# Fitting a minibinder to a DUF1292 protein

The surface this binder covers is made of a helix, a neighbouring strand and nearby loops, where hydrophobic side chains lie among acidic ones. It belongs to the target, a DUF1292 domain-containing protein from Floccifex.

Target sequence: MSSVQIDTYTIIDGTGKPIEVALMDVFEKDGIQYASVSEIIEDEIQDDLYIYRCQNEGMDMTFEEIKSDEEFNEVVKYYMSFYGFD

Starting binder, 93 residues: SLPLYELQLRDPDSGRTVTILMKRIEDGGAKVAVWIAGGGIRLFDLWDLSPDEVESEAARRELKREIRRLLRRQPEEIIEEVLAFVDAVLDLN

Folding the sequences together gives this model.
Amino acid sequence: MSSVQIDTYTIIDGTGKPIEVALMDVFEKDGIQYASVSEIIEDEIQDDLYIYRCQNEGMDMTFEEIKSDEEFNEVVKYYMSFYGFD
Amino acid sequence: SLPLYELQLRDPDSGRTVTILMKRIEDGGAKVAVWIAGGGIRLFDLWDLSPDEVESEAARRELKREIRRLLRRQPEEIIEEVLAFVDAVLDLN
């Protein structure tokens, strides 16, 4: 069995609190890159997913909160189309 | 090409919206996605149910428990509408 390493990051959530997240997926819509992430609490990856805008910076990645509810809903529906919700 | 079912509910007090998206699968299974937008919180989760799970009271109860956990900060009336929507779609033949 091969070992799988999951990239982890510390990001600031919408309330200003630092959270630890695992990078679950990266995808692109309309030229903008997005990431789906799950919070890590006590070394456990949680089930809930969040979506952020992201950009690669060398070997690292930065994340930006999606501010518009309209953008968020459109991006989630686009992402769901890859999971058979089309 | 089975139909896609969508329900979107807005809490007028917080401005948050809850969306549930469901699809029945030709093998008898189902797919469920739920997310919340607004107020600085951007959550979603998704579930795949096998045909056996669609027919199982225990599996349906567990799905509803997980949806209730995700929506725990939403008004009870919104949660109950989402759960009723789940029942309605899973009860389709």
């Amino acid at each position: 069995m091969s070992s799988v390493q999951i990239d982890t990051y510390t990001i600031i959530d919408g309330t200003g609190k630092p959270i630890e997240v695992a990078l679950m997926d990266v995808f692109e819509k309309d030229g903008i890159q997005y990431a789906s992430v799950s919070e890590i609490i006590e070394d456990e990856i949680q089930d809930d997913l969040y979506i952020y805008r992201c950009q690669n910076e060398g070997m690292d990645m930065t994340f930006e909160e999606i501010k518009s509810d309209e953008e968020f809903n459109e991006v989630v529906k686009y992402y769901m189309s890859f999971y058979g919700f089309d | 090409s089975l139909p896609l079912y969508e329900l979107q509910l807005r809490d007028p007090d917080s401005g948050r919206t809850v969306t549930i998206l469901m699809k029945r699968i030709e093998d008898g299974g189902a797919k469920v996605a739920v997310w919340i937008a607004g107020g600085g919180i951007r959550l979603f989760d998704l579930w795949d149910l096998s045909p056996d799970e669609v027919e199982s009271e225990a599996a349906r109860r567990e799905l509803k428990r997980e949806i209730r956990r995700l929506l725990r900060r939403q008004p009870e009336e919104i949660i109950e509408e989402v759960l009723a929507f789940v029942d309605a779609v899973l009860d389709l033949n």

All structures and changes in binding described here are computed, not measured. Each step edits the best design so far and is compared with it. Residues belong to the binder unless marked as the target's.

## Step 1. What does A33L/G38A do to the starting design?

Prediction: Predicted affinity decreases sharply. On the third strand, L33 meets target M80 and F85 just as alanine did. In the following loop, A38 loses the backbone hydrogen bond that glycine made to target D69. The loop may need glycine's flexibility, though neither edit is tested alone.

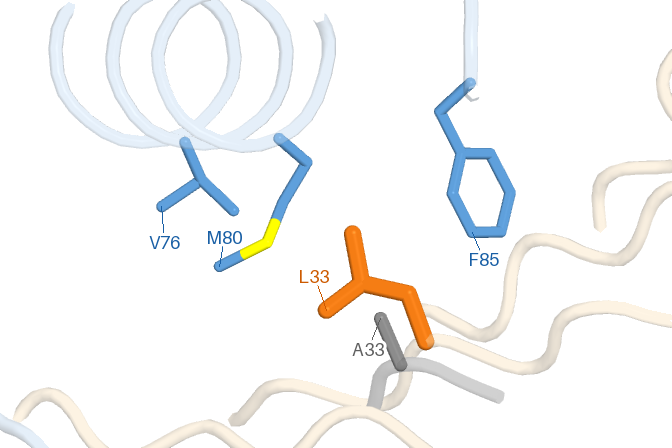
A33L beside target V76, M80 and F85, with the old side chain gray, the new one orange and target residues blue. Dashes in these pictures mark polar contacts in a single prediction; the text counts only contacts that most of the models share.

## Step 2. How does G38L/R42A fare?

Prediction: The variant is a poorer predicted binder. Position 38 again loses its hydrogen bond. On the fourth strand, A42 still touches target F72 but gives up arginine's salt bridge to target D69 and hydrogen bonds to the target backbone at I66 and K67. New backbone bonds from G39 and G40 apparently do not compensate.

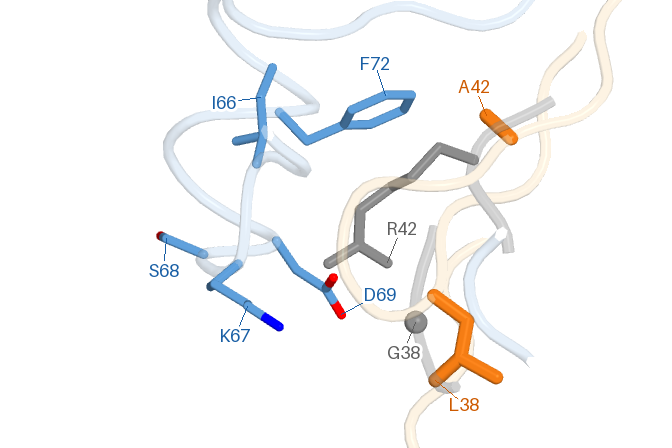
R42A and G38L near target I66, K67, D69 and F72.

## Step 3. What happens with T17S/A33R?

Prediction: The pair is predicted to be very harmful, and the binder can no longer be placed reliably. T17, on the second strand, only grazed target N73. A33 lay against target M80 and F85, a greasy setting that probably disfavors arginine's charge.

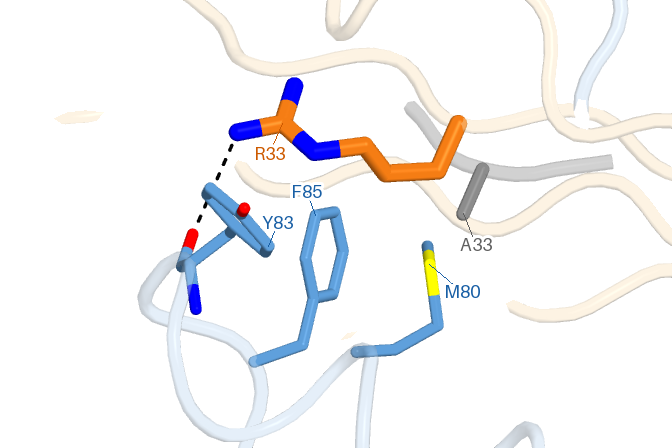
A33R beside target M80, Y83 and F85.

## Step 4. How does the interface respond to V32D/L43E?

Prediction: The modelled interface deteriorates badly, leaving no dependable binding position. V32 hardly reached target F85, while L43 rested on target Y50. Both edits put acids into hydrophobic strand positions, which could disturb the binder's sheet or repel this acidic target.

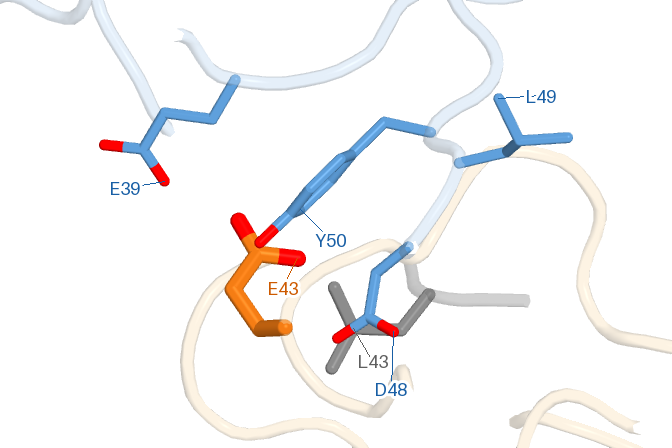
L43E, laid onto the earlier pose, near target D48, L49 and Y50.

## Step 5. What does A33L/L70H change?

Prediction: Predicted affinity increases, making this the best design so far. L33 offers a larger hydrophobic surface to target M80 and F85. On the first helix, H70 hydrogen-bonds to target D48, which leucine merely touched.

The binder also shifts. R16 gains a salt bridge to target D69, T17 bonds to target D69 and N73, and K31 lets go of target Y83 and G84. I41 now pairs its backbone with target L49, as F44 did at the start. Since A33L also appeared in step 1, its companion edit evidently matters.

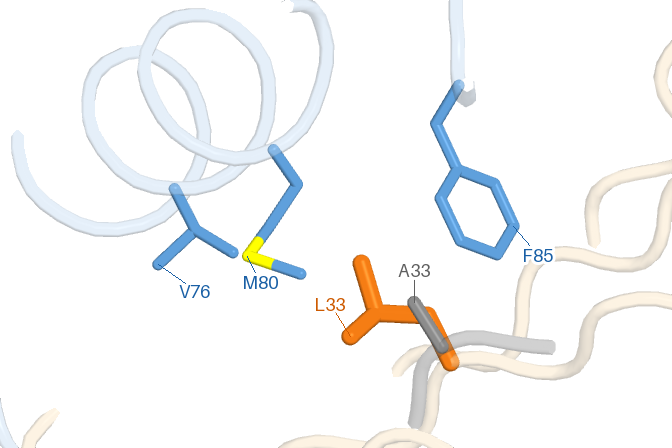
A33L beside target V76, M80 and F85.

## Step 6. What follows from V32K/A37L?

Prediction: These edits are expected to reduce affinity greatly, and the pose becomes uncertain. V32 was peripheral to target F85, while the loop residue A37 sat against target D69. Leucine may be too bulky there, or lysine may unsettle the strand.

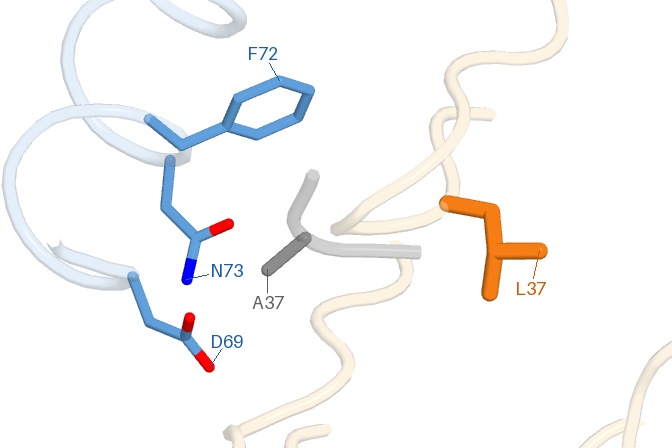
A37L, laid onto the earlier pose, near target D69, F72 and N73.

## Step 7. How does L21H/L33A compare?

Prediction: This is a much poorer predicted binder. H21, on the second strand, keeps target F85 and adds target K77, and A33 still reaches target M80 and F85. However, I41 loses target F72 and T17 loses its bond to target D69. A smaller, more polar surface around target F85 plausibly fits less snugly.

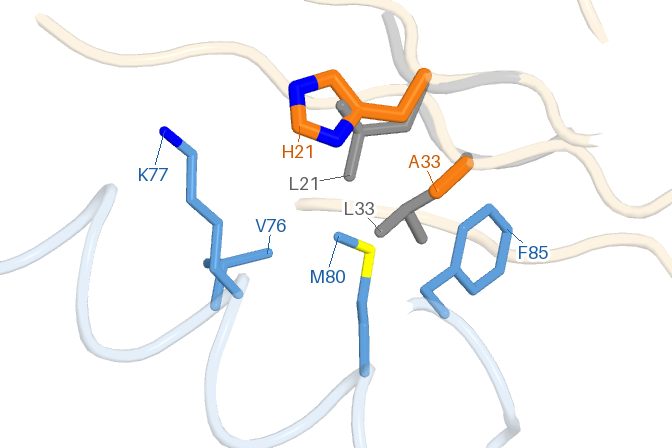
L33A and L21H near target V76, K77, M80 and F85.

## Step 8. What is the effect of G39V/G40I?

Prediction: The modelled interface deteriorates markedly. These glycines at the start of the fourth strand only brushed the target. V39 now touches target E65 and I40 touches target Y50, but R16 loses its salt bridge to target D69 and L43 leaves target F85. Branched side chains may nudge the strand out of place.

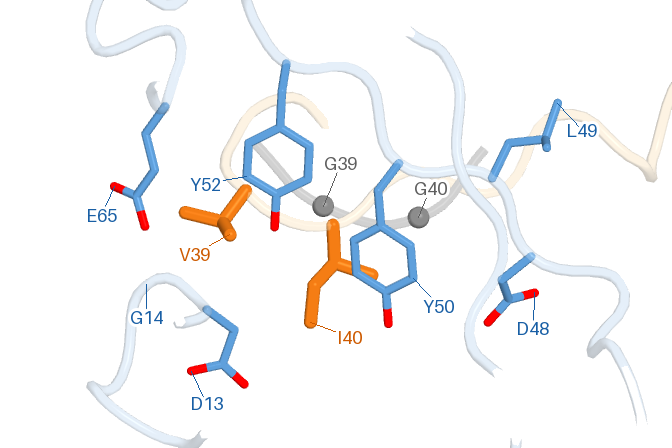
G40I and G39V near target D48, L49, Y50 and E65.

## Step 9. Where does R16Y/L43Y lead?

Prediction: A large decrease in predicted affinity follows. Uncharged Y16, on the second strand, cannot replace arginine's salt bridge to target D69. The binder shifts, with Y43 meeting target D48 and Y50 instead of F85. T17's hydrogen bonds and the salt bridge from K23 to target D86 also disappear.

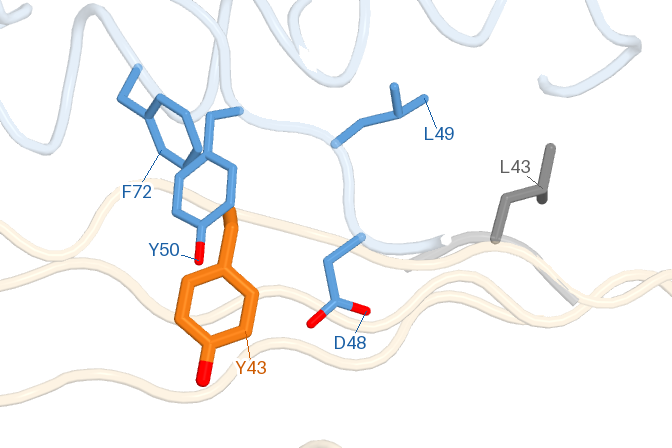
L43Y near target D48, L49 and Y50, with the old binder laid onto the new pose.

## Step 10. What about L33F/W35K?

Prediction: The change is predicted to be severely harmful, with no trustworthy placement. W35, on the third strand, covered target F72, N73, V76 and K77 and hydrogen-bonded to that asparagine. Lysine lacks its broad ring, and F33 may crowd target M80 and F85.

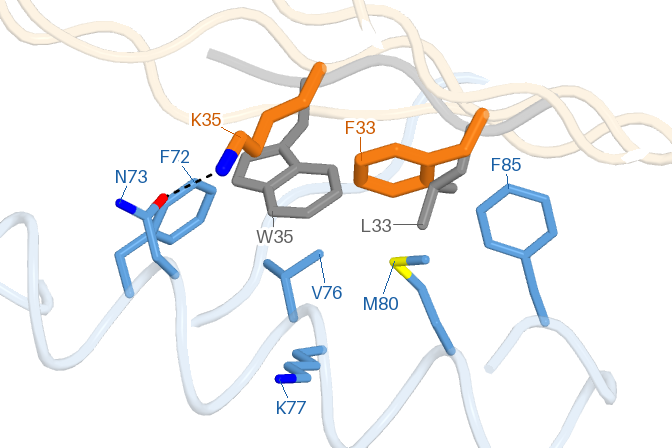
W35K and L33F along target F72, N73, V76, K77, M80 and F85.

## Step 11. What does W35A/I36Y do?

Prediction: Predicted affinity decreases steeply, and the binder's position is again unresolved. Alanine probably leaves a gap where tryptophan covered the target helix. I36 had little contact with target F72, and tyrosine's own effect cannot be separated out.

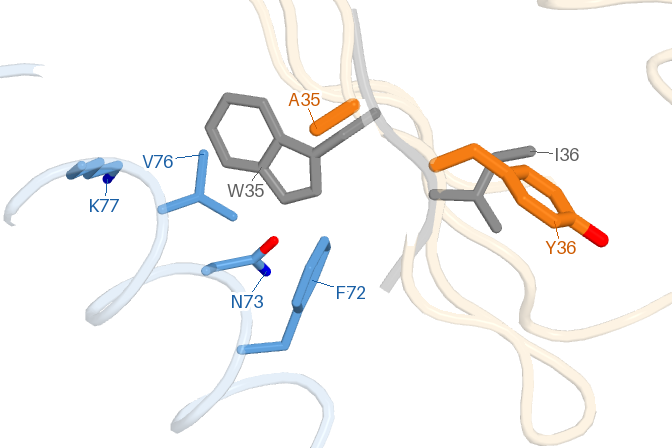
W35A and I36Y near target F72, N73, V76 and K77.

## Step 12. How does L33Y/G38A turn out?

Prediction: The result is a far poorer predicted binder without a reliable pose. Tyrosine may be too large or polar for leucine's place against target M80 and F85. G38 only skimmed target F72, so any cost of alanine might lie in the loop's shape.

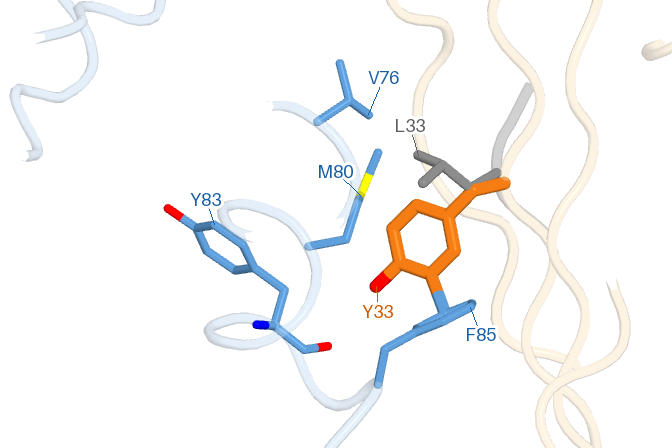
L33Y beside target V76, M80, Y83 and F85.

## Step 13. What comes of G39F/I41Y?

Prediction: The pair is expected to reduce affinity severely, and no convincing arrangement emerges. I41 joined backbones with target L49 and nestled among target L49, I51, F72 and V76. Aromatic rings here and at G39, which scarcely touched the target, may keep the strands apart.

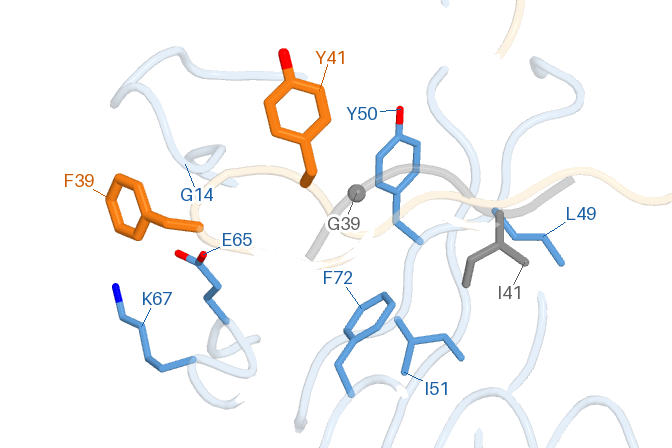
I41Y and G39F, laid onto the earlier pose, near target L49, Y50, I51 and F72.

## Step 14. How does binding respond to R16H/K23R?

Prediction: The modelled interface deteriorates substantially. H16, likely neutral, hydrogen-bonds to target D69 but loses the salt bridge. R23, on the second strand, stays positive yet only touches target D86, losing lysine's salt bridge and its bond to the backbone of target G84. Geometry seems to matter alongside charge.

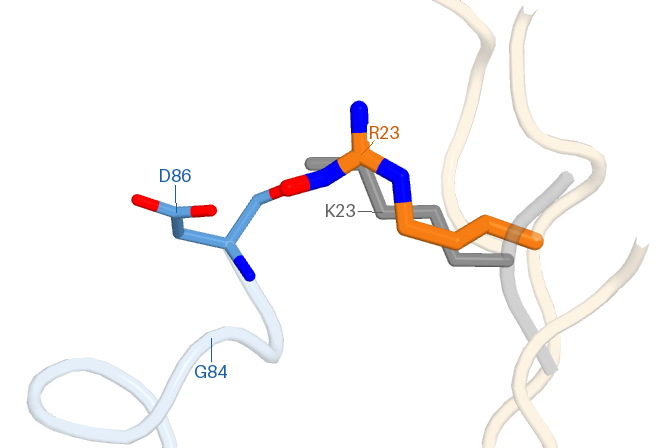
K23R beside target G84 and D86.

## Step 15. What happens with K31D/L43P?

Prediction: These edits are predicted to be highly harmful. D31, on the third strand, still touches target F85, but the binder shifts and P43 moves from there to target D48 and Y50. I41 loses its backbone pairing with target L49, perhaps because proline, lacking an amide hydrogen, disrupts the strand.

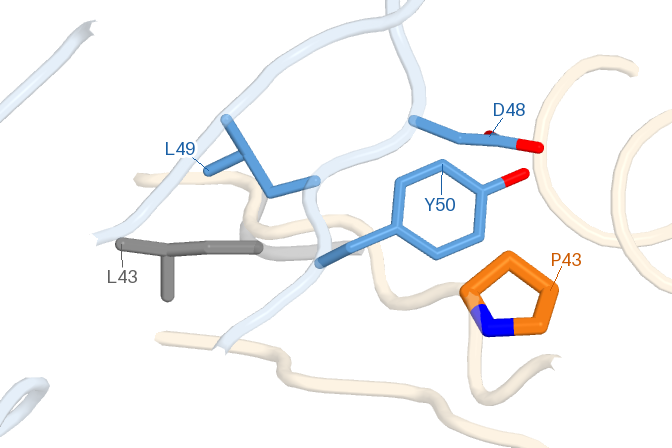
L43P near target D48, L49 and Y50, with the old binder laid onto the new pose.

## Step 16. How does R16M/L33P fare?

Prediction: There is a large decrease in predicted affinity. Neutral M16 makes no lasting contact where arginine paired with target D69. P33 still meets target M80 and F85 but may distort its strand. The binder moves, losing T17's hydrogen bonds and K23's salt bridge.

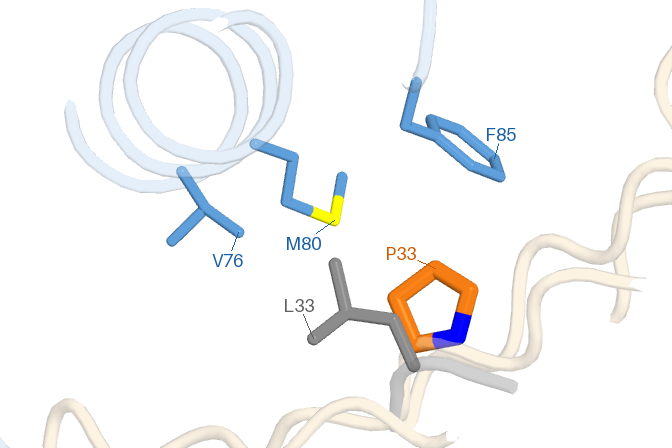
L33P beside target V76, M80 and F85.

## Step 17. What is the effect of R16K/L43V?

Prediction: The pair is expected to enhance affinity and joins A33L/L70H in the best design so far. K16 preserves the salt bridge to target D69, and V43, a good strand former, stays against target F85. K31 regains target G84 and its bond to the backbone of target Y83, while T17 and K23 lose hydrogen bonds to target D69 and G84, respectively. This exchange does not clearly explain the gain.

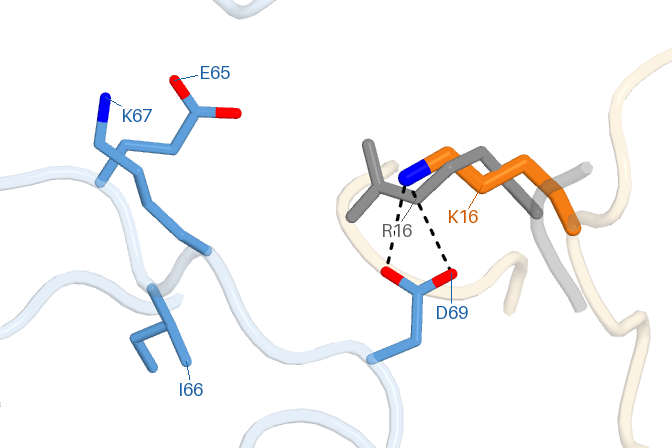
R16K near target E65, I66, K67 and D69.

## Step 18. What does E6P/K23Q change?

Prediction: The variant is a much poorer predicted binder whose placement is uncertain. E6 formed a salt bridge with target K77, as K23 did with target D86. Neither replacement is charged, and proline may also disrupt the first strand.

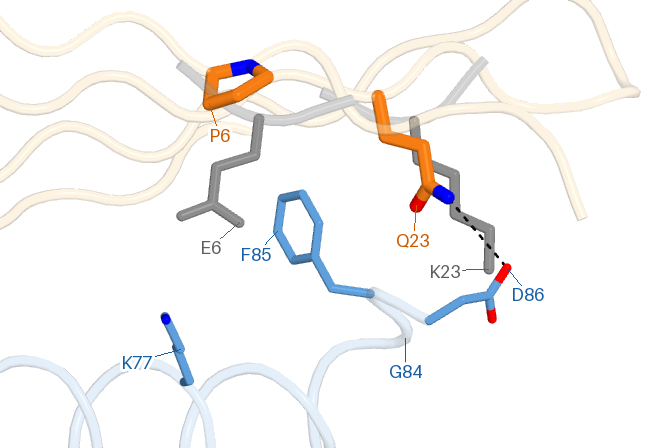
K23Q and E6P near target K77, G84, F85 and D86.

## Step 19. How does W35Y/G39I compare?

Prediction: Predicted affinity decreases considerably. Y35 keeps target F72 and V76 but loses tryptophan's contacts with target N73 and K77, suggesting that a smaller ring covers too little. I39 finds no stable partner, and K16 and T17 lose their links to target D69 and N73.

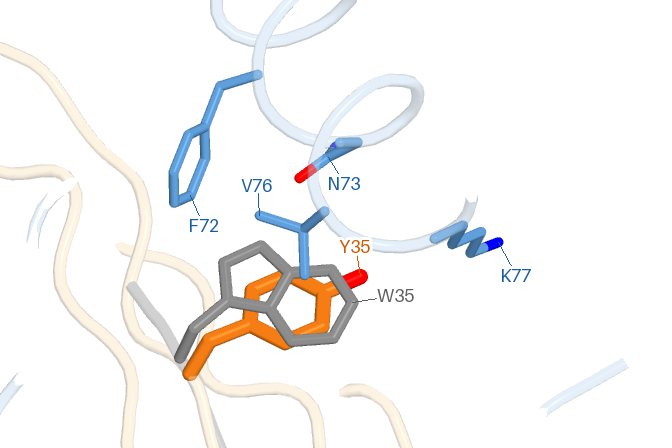
W35Y beside target F72, N73, V76 and K77.

## What does this target want from a binder?

The best design overall comes from step 17 and carries R16K/A33L/L43V/L70H. It is a far better predicted binder than the start, with a confidently modelled interface, although H70 no longer makes a steady contact.

Final sequence: SLPLYELQLRDPDSGKTVTILMKRIEDGGAKVLVWIAGGGIRVFDLWDLSPDEVESEAARRELKREIRRHLRRQPEEIIEEVLAFVDAVLDLN

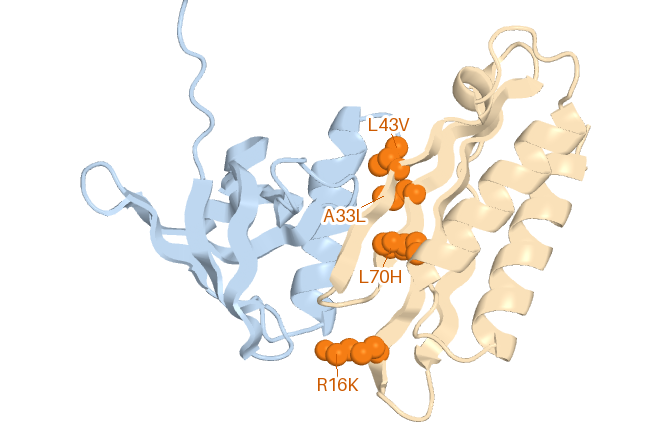
The final complex, with the target pale blue, the binder pale orange and side chains that differ from the start as orange spheres.

The predictions favor a hydrophobic centre: tryptophan at 35 against the target helix, isoleucine at 41 paired with target L49, and aliphatic L4, L21, L33 and V43 around target F85, with L33 also meeting target M80.

Around it, they favor complementary charges: K16 for target D69, K23 for target D86, R42 for target D47 and D48, and E6 for target K77. T17 and K31 add hydrogen bonds to target N73 and the backbone of target Y83.

Because edits came in pairs, individual preferences remain inferences. The predictions argue against replacing W35, enlarging positions 37 to 40, placing arginine or an aromatic ring at 33, removing salt bridges, and putting prolines or additional acids into the contacting strands.